# Reading a nanobody's interface with a phosphoribosyltransferase domain

Target, a phosphoribosyltransferase domain-containing protein from the Parcubacteria group: MKRVRRYTWRQFDRDVRVITQRLRRTQKRFDGVWGPPRGGLALAVVLSHALGIPFCTRPRSRRTLIVDDIVDTGKTLRAFAGTHTLVTIFYHRKSIVEPDVWVSEKKKLWILFPWEKSR

Starting nanobody: EVQLVESGGGLVQPGGSLTLSCAASGFTFSTALMAWYRQAPGKKRELVAGIISPRYTAYMDSVKGRFTISRDNAKNSVYLQMNSLRAEDTAVYYCARSEGSRSDEYGESPSWGQGTLVTVSS

Structure prediction before any mutation:
Amino acid sequence: MKRVRRYTWRQFDRDVRVITQRLRRTQKRFDGVWGPPRGGLALAVVLSHALGIPFCTRPRSRRTLIVDDIVDTGKTLRAFAGTHTLVTIFYHRKSIVEPDVWVSEKKKLWILFPWEKSR
Amino acid sequence: EVQLVESGGGLVQPGGSLTLSCAASGFTFSTALMAWYRQAPGKKRELVAGIISPRYTAYMDSVKGRFTISRDNAKNSVYLQMNSLRAEDTAVYYCARSEGSRSDEYGESPSWGQGTLVTVSS
Repeated sequence: MKRVRRYTWRQFDRDVRVITQRLRRTQKRFDGVWGPPRGGLALAVVLSHALGIPFCTRPRSRRTLIVDDIVDTGKTLRAFAGTHTLVTIFYHRKSIVEPDVWVSEKKKLWILFPWEKSR
Repeated sequence: EVQLVESGGGLVQPGGSLTLSCAASGFTFSTALMAWYRQAPGKKRELVAGIISPRYTAYMDSVKGRFTISRDNAKNSVYLQMNSLRAEDTAVYYCARSEGSRSDEYGESPSWGQGTLVTVSS
């Protein structure tokens, strides 16, 4: 049985505040925020509100902030590495991509996000 | 099992209104992030609107001010109110719940409904 770490909406609220602070310290300006469907949607919606930037349904430019809940293998985010600012909540050290901003290391756990179905 | 059943599509004239509904089952609805996507013929499926709560909603640019997403946790349902419809809104509309990014990495299928057709034509 895989060890599961349940991630809560309360933890999400705290982590969004951390991400927002770190992004503001970079002083980068973004033309919007986009998250790959469907895992990136929650973070994109909330960061759009927190940063006061447009929510995007696709990347508009290299200035579009790219966000996702977790980067595990890095396959999803590889297309944006080196060209966009990347943000995730969880980062797996074995990923082929390291986000510019991340909050927690995944380690060996299965992260169960509150928007996912229960296991 | 997760089931998402869309309804409310149909033929409508430009400027008209429709309300789409999505009945959900097989998961804890109240904590889920729900969304509407659409796919026009020959086009990629695109996000139309998403909802976490009444406070946290998002819309694609072309539908802002015309479409309203809402949810009723007591009825396990999500809605899309579409006003001021235009020809470019013609598409099959899909209800979806958000999945974690790793669902695709481990071969799990995304949770989609079967879709409801909206045709906006004179």

The nanobody's CDR1 loop lies beside target Leu41, Ala42 and Pro114, and CDR2 rests on the target helix bearing Val45, Val46 and His49. CDR3 reaches the target's Arg38 loop and its acidic Asp68, Asp69 and Glu116.

All structures and binding outcomes here are computed predictions, not assay results. Numbering is sequential along each chain, without an antibody scheme, and residues are the binder's unless marked as the target's. Each mutant is compared with its parent, the best design so far.

## The three loops

Problem: A mutant has glutamate in place of Arg102, a CDR3 residue that forms a salt bridge with target Asp72, packs against target Ile70 and Trp110, and hydrogen-bonds to the target's Ile111 backbone. True or false: predicted binding falls.

Solution: True, and steeply, with no reliable pose. Reversing the charge probably turns attraction to this acidic region into repulsion.

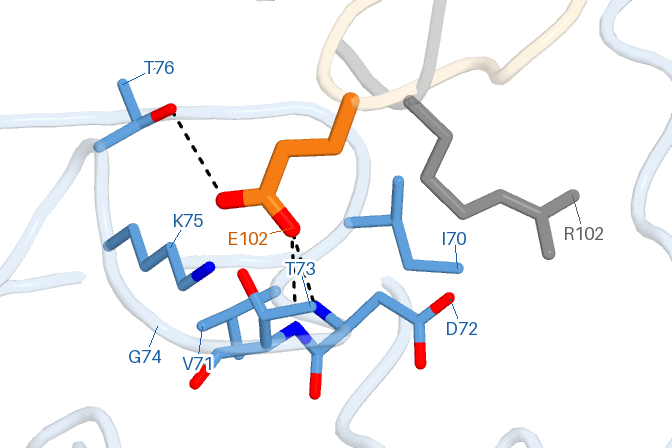
Glutamate (orange) in place of Arg102 (gray), with target Ile70, Asp72 and Thr73 (blue). These views use one predicted model apiece and draw its polar contacts as dashes; only those that persist from model to model count as bonds in the text.

Problem: Take isoleucine in place of Thr31, whose hydroxyl bonds CDR1 to the backbone of target Pro114. Gain, loss or wash?

Solution: A large predicted loss, leaving the pose uncertain. Isoleucine has no hydroxyl, which likely explains it.

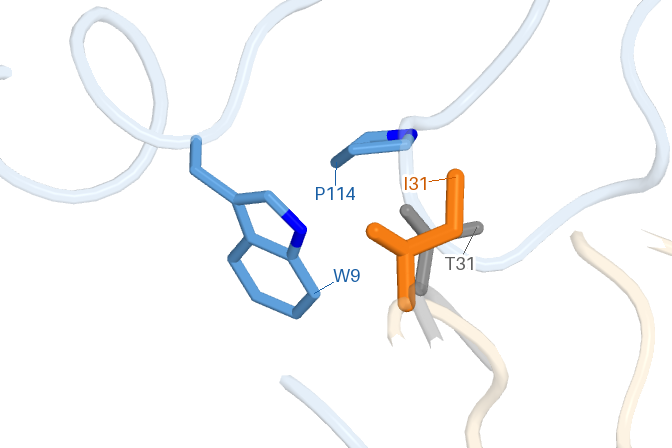
Isoleucine in place of Thr31, with target Trp9 and Pro114.

Problem: Put tryptophan in place of Arg55, a CDR2 residue grazing target His49, and tyrosine in place of the salt-bridging Arg102. Should we expect stronger binding?

Solution: No, expect a sharp decline. No dependable pose emerges. Losing the charge at 102 could be responsible, but neither replacement is tested alone.

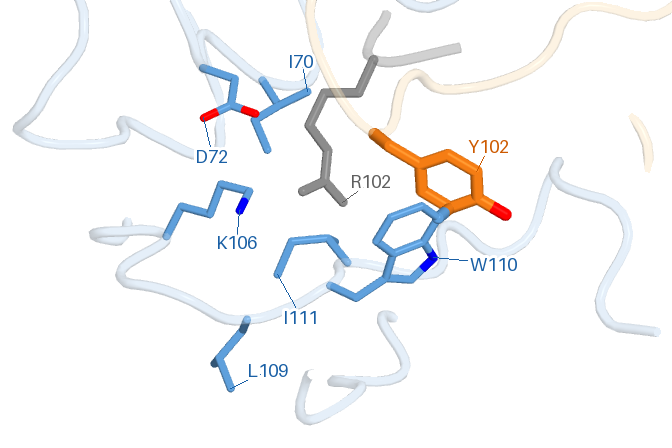
Tyrosine in place of Arg102, with target Ile70, Asp72 and Trp110.

Problem: In CDR3, Arg97 hydrogen-bonds to target Arg38 and Trp115, and Ser101 to target Asp68 and Asp69. Label tryptophan in place of Arg97 plus tyrosine in place of Ser101 as gain, loss or neutral.

Solution: Loss, predicted to be large, with the pose unresolved. Two bulky rings may disrupt these polar contacts, though their shares are unknown.

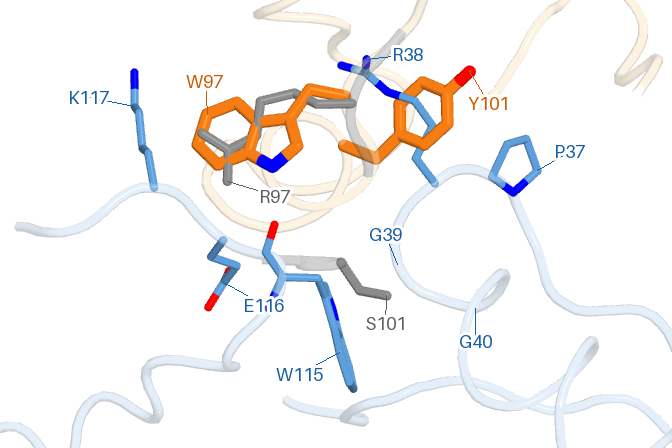
Tryptophan in place of Arg97 and tyrosine in place of Ser101, overlaid on the parent's pose, with target Arg38, Gly39 and Trp115.

Problem: Tyr56 of CDR2 lies against target Val46 and His49. In deciding what to keep, should we expect worse binding with serine in place of Tyr56?

Solution: Yes, far worse in the prediction, and without a settled pose. Serine is probably too small to cover this helix face.

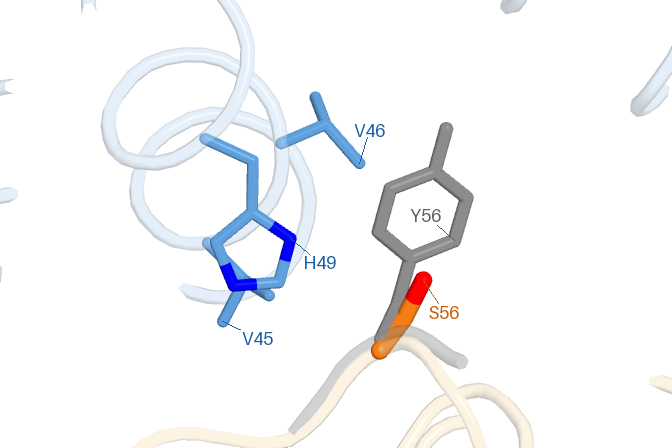
Serine in place of Tyr56, with target Val45, Val46 and His49.

## CDR3 and CDR2

Problem: Arg97 bonds through its backbone to target Arg38 and through its side chain to the target's Trp115 backbone. True or false: aspartate in place of Arg97 weakens predicted binding.

Solution: True, it is predicted to bind less well, and its placement is uncertain. A short acid presumably cannot replace arginine as a donor to backbone carbonyls.

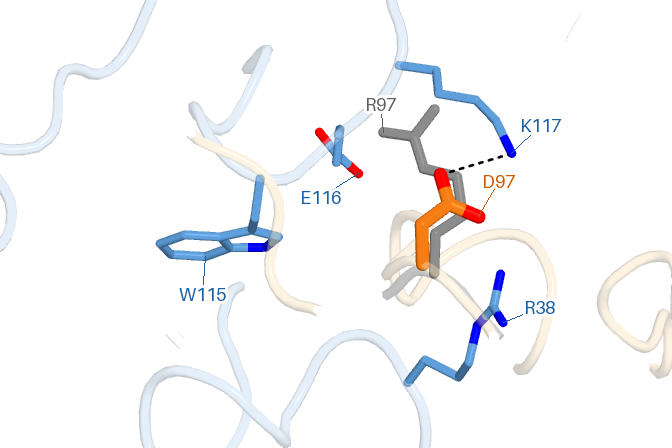
Aspartate in place of Arg97, with target Arg38, Trp115 and Glu116.

Problem: Combine lysine in place of Gly100, whose backbone bonds to target Glu116, with isoleucine in place of Arg102, the partner of target Asp72. Gain, loss or wash?

Solution: A heavy computed loss, with no trustworthy pose. Crowding at 100, the missing salt bridge, or both could account for it.

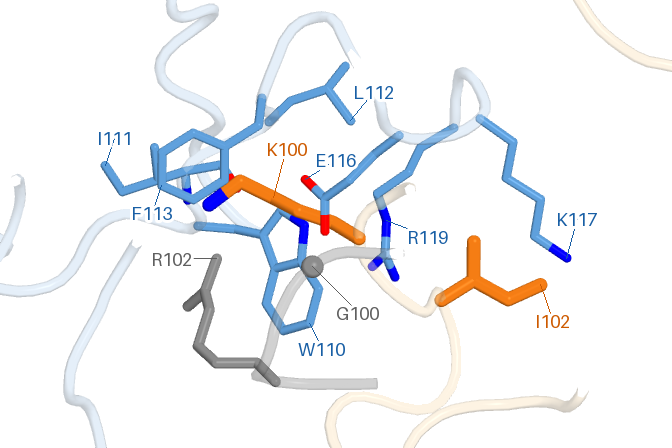
Lysine in place of Gly100 and isoleucine in place of Arg102, overlaid on the parent's pose, with target Trp110 and Glu116.

Problem: Tyr59 of CDR2 only brushes target Phe55, while Gly100 bonds to target Glu116. Should alanine in place of Tyr59 with arginine in place of Gly100 boost binding?

Solution: No, expect a large drop. The pose is unclear. CDR3 may need glycine's small size or flexibility, although Tyr59 could also matter.

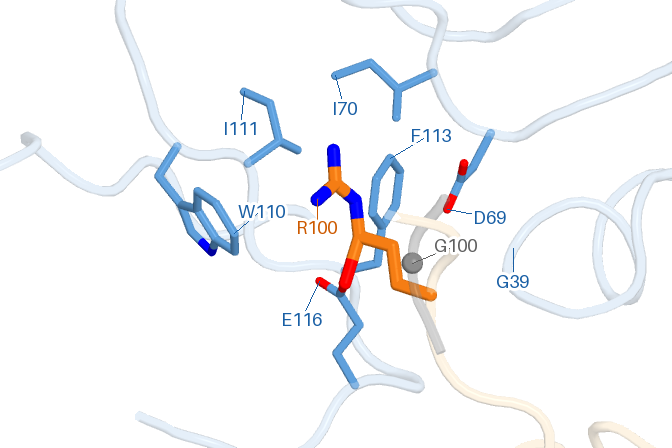
Arginine in place of Gly100, with target Asp69, Trp110 and Glu116.

Problem: Ser98 bonds to the target's Arg38 backbone, and Ser101 to target Asp68 and Asp69. Label glycine in place of Ser98 plus arginine in place of Ser101: gain, loss or neutral.

Solution: A large modelled loss, without a convincing pose. Arginine may be too long despite its complementary charge, or glycine may loosen the loop.

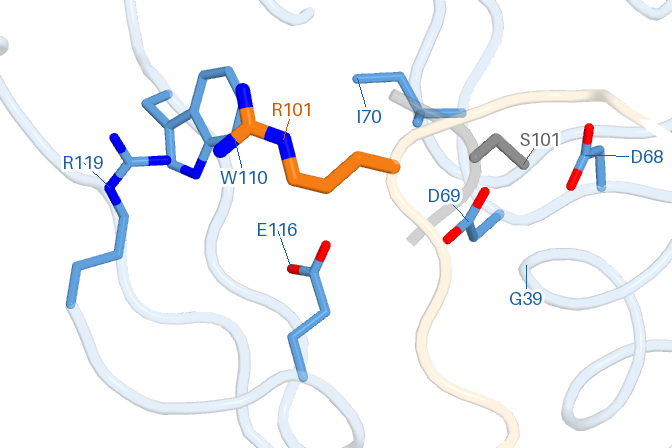
Arginine in place of Ser101, overlaid on the parent's pose, with target Asp68 and Asp69.

Problem: Ile52 of CDR2 nestles among target Trp9, Ala42 and Val45. Should a mutant with tyrosine in place of Ile52 bind worse than the parent?

Solution: Yes, it is predicted to bind much worse and cannot be placed reliably. This nonpolar patch probably lacks room for tyrosine.

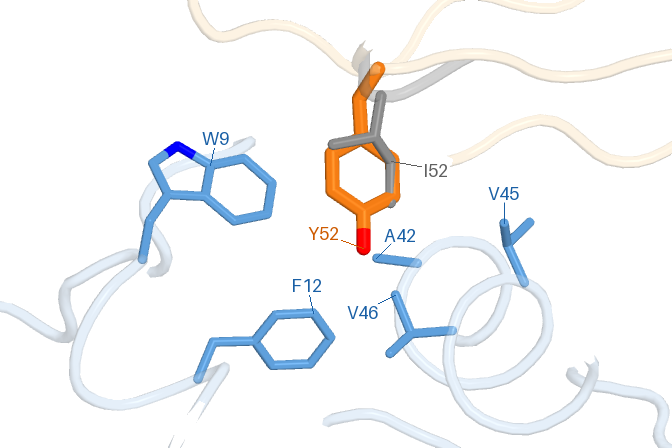
Tyrosine in place of Ile52, with target Trp9, Ala42 and Val45.

## CDR1 and CDR3

Problem: Thr31 bonds to target Pro114, while Glu99 leans on target Arg38 and pairs backbones with target Gly39. True or false: serine in place of Thr31 with leucine in place of Glu99 lowers predicted binding.

Solution: False; predicted binding is far better, and this mutant becomes the parent. Ser31 keeps its bond to target Pro114 and adds backbone and side-chain hydrogen bonds to target Trp9. Leu99 retains only the backbone pairing. The new bonds may help, as may removing an acid near target Glu116, but the effects cannot be separated.

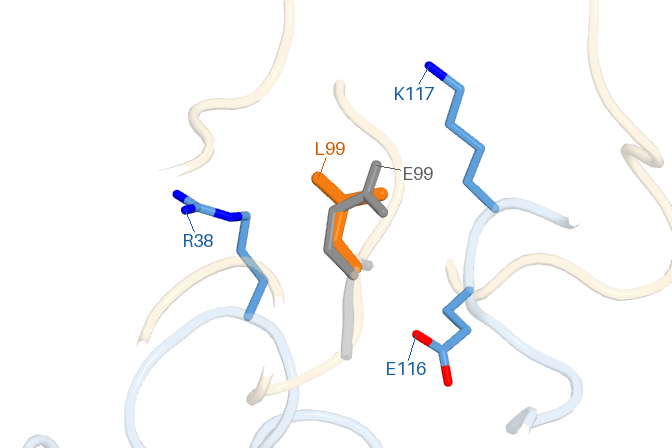
Leucine in place of Glu99, with target Arg38, Glu116 and Lys117.

Problem: Consider isoleucine in place of Ser98, whose hydroxyl bonds to the target's Arg38 backbone. Gain, loss or wash?

Solution: A predicted gain, carried forward. Ile98 packs against target Arg38, Leu33 now touches target Trp115, and Arg97 bonds to the target's Lys117 backbone, although framework Leu47 leaves target Thr57. Added packing apparently outweighs the lost hydroxyl.

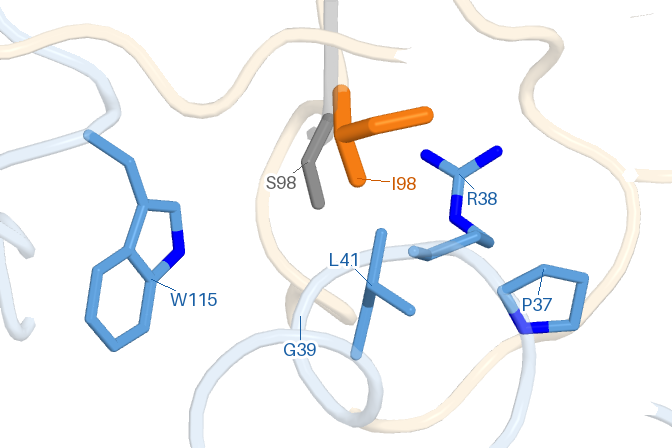
Isoleucine in place of Ser98, with target Arg38, Leu41 and Trp115.

Problem: In this parent, Phe27 of CDR1 skims target Lys117 and Ser118. Asp104 of CDR3 rests against target Val71 and hydrogen-bonds to target Asp72, Thr73, Gly74 and Thr76. Should glutamine in place of Phe27 with serine in place of Asp104 improve binding?

Solution: No, expect a steep decline, so the parent stays. Gln27 makes no lasting contact, and Ser104 merely grazes target Arg38. Thr28 loses its hold on target Lys117, and Ser31 its side-chain bond to target Trp9. New contacts from Ile98 and Glu105 seemingly cannot offset the disturbance to both loops.

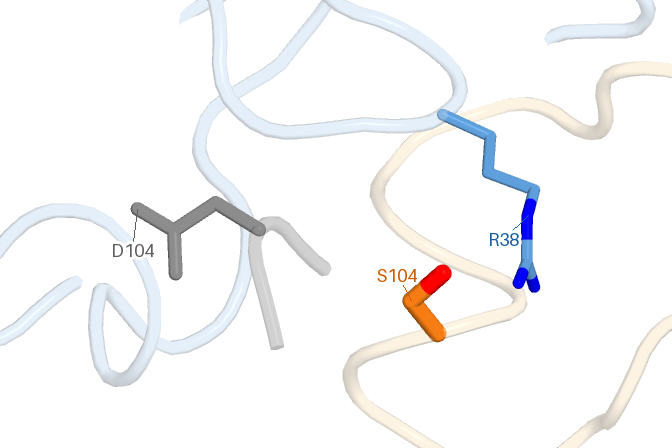
Serine in place of Asp104, with the parent overlaid on the mutant's pose and target Arg38 shown.

Problem: Leu33 of CDR1 packs against target Leu41, Ala42 and Trp115. Label valine in place of Leu33 as gain, loss or neutral.

Solution: A computed gain, giving a new parent. Val33 sits against target Trp9 and Trp115, Ile98 takes over target Leu41, and Arg102 gains a salt bridge with target Glu116. The shorter side chain may let CDR3 settle more snugly.

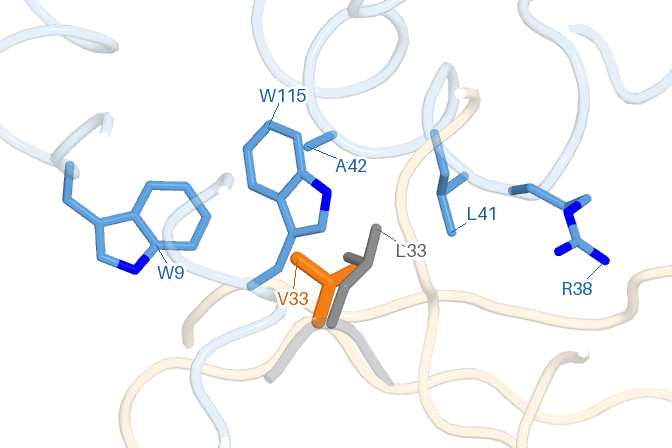
Valine in place of Leu33, with target Trp9, Leu41 and Trp115.

Problem: Ser31 bonds to target Trp9 and Pro114, and Arg102 engages target Trp110 and Glu116. Would threonine in place of Ser31 with serine in place of Arg102 bind worse than the parent?

Solution: Yes, predicted binding is worse, so neither is kept. Thr31 trades the side-chain bond to target Trp9 for packing, and framework Tyr37 gains packing against target Pro37. Ser102 still touches target Trp110 but forms no salt bridge. Either polar loss could be the cause.

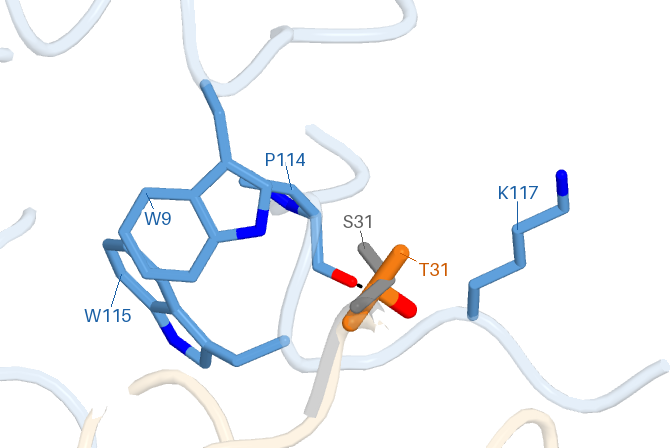
Threonine in place of Ser31, with target Trp9 and Pro114.

Problem: Try leucine in place of Phe27, which lightly touches target Lys117 and Ser118, with tyrosine in place of Gly100, the partner of target Glu116. Gain, loss or wash?

Solution: A large predicted loss, with no clear pose. Every mutant lacking Gly100 fares badly, suggesting little room there, though each carries a second replacement.

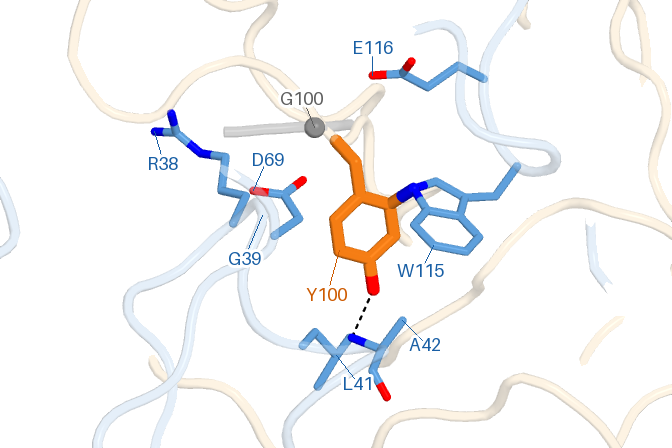
Tyrosine in place of Gly100, with target Gly39, Asp69 and Glu116.

Problem: Ile98 packs against target Arg38 and Leu41. True or false: leucine in place of Ile98 reduces predicted binding.

Solution: True, it is expected to bind less well. Leu98 keeps target Leu41 but loses target Arg38, suggesting that isoleucine's branch near the backbone fits better.

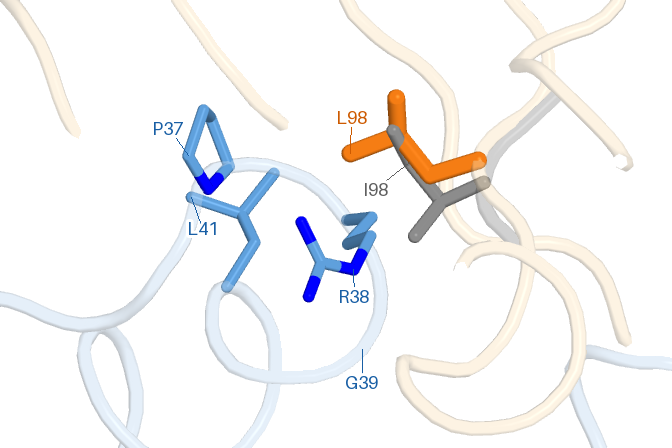
Leucine in place of Ile98, with target Arg38 and Leu41.

## The whole interface

The best design carries Ser31, Val33, Ile98 and Leu99. It has a confidently modelled interface and is predicted to bind far better than the start.

Its sequence: EVQLVESGGGLVQPGGSLTLSCAASGFTFSSAVMAWYRQAPGKKRELVAGIISPRYTAYMDSVKGRFTISRDNAKNSVYLQMNSLRAEDTAVYYCARILGSRSDEYGESPSWGQGTLVTVSS

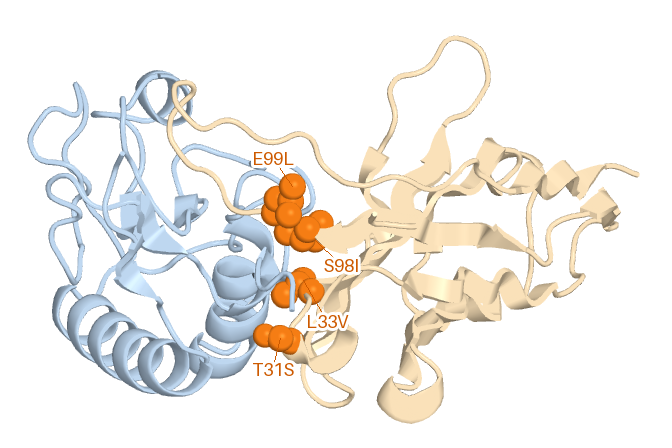
The final complex, with the target pale blue, the binder pale orange and side chains that differ from the start as orange spheres.

In CDR1, the predictions favor a small hydroxyl at 31, bonding to target Trp9 and Pro114, and compact valine at 33. Against the target helix, they favor isoleucine at 52 and tyrosine's broad ring at 56.

In CDR3, they favor arginine at 97 for the target backbone, isoleucine at 98 for target Arg38 and Leu41, and arginine at 102 for the acidic region. Leu99, Gly100, Ser101 and Asp104 also appear worth keeping, though the evidence comes only from paired replacements.

The predictions argue against acids at 97 or 102, losing the hydroxyl at 31, a large ring at 52, a small residue at 56 and, less certainly, bulk at 100 or 101.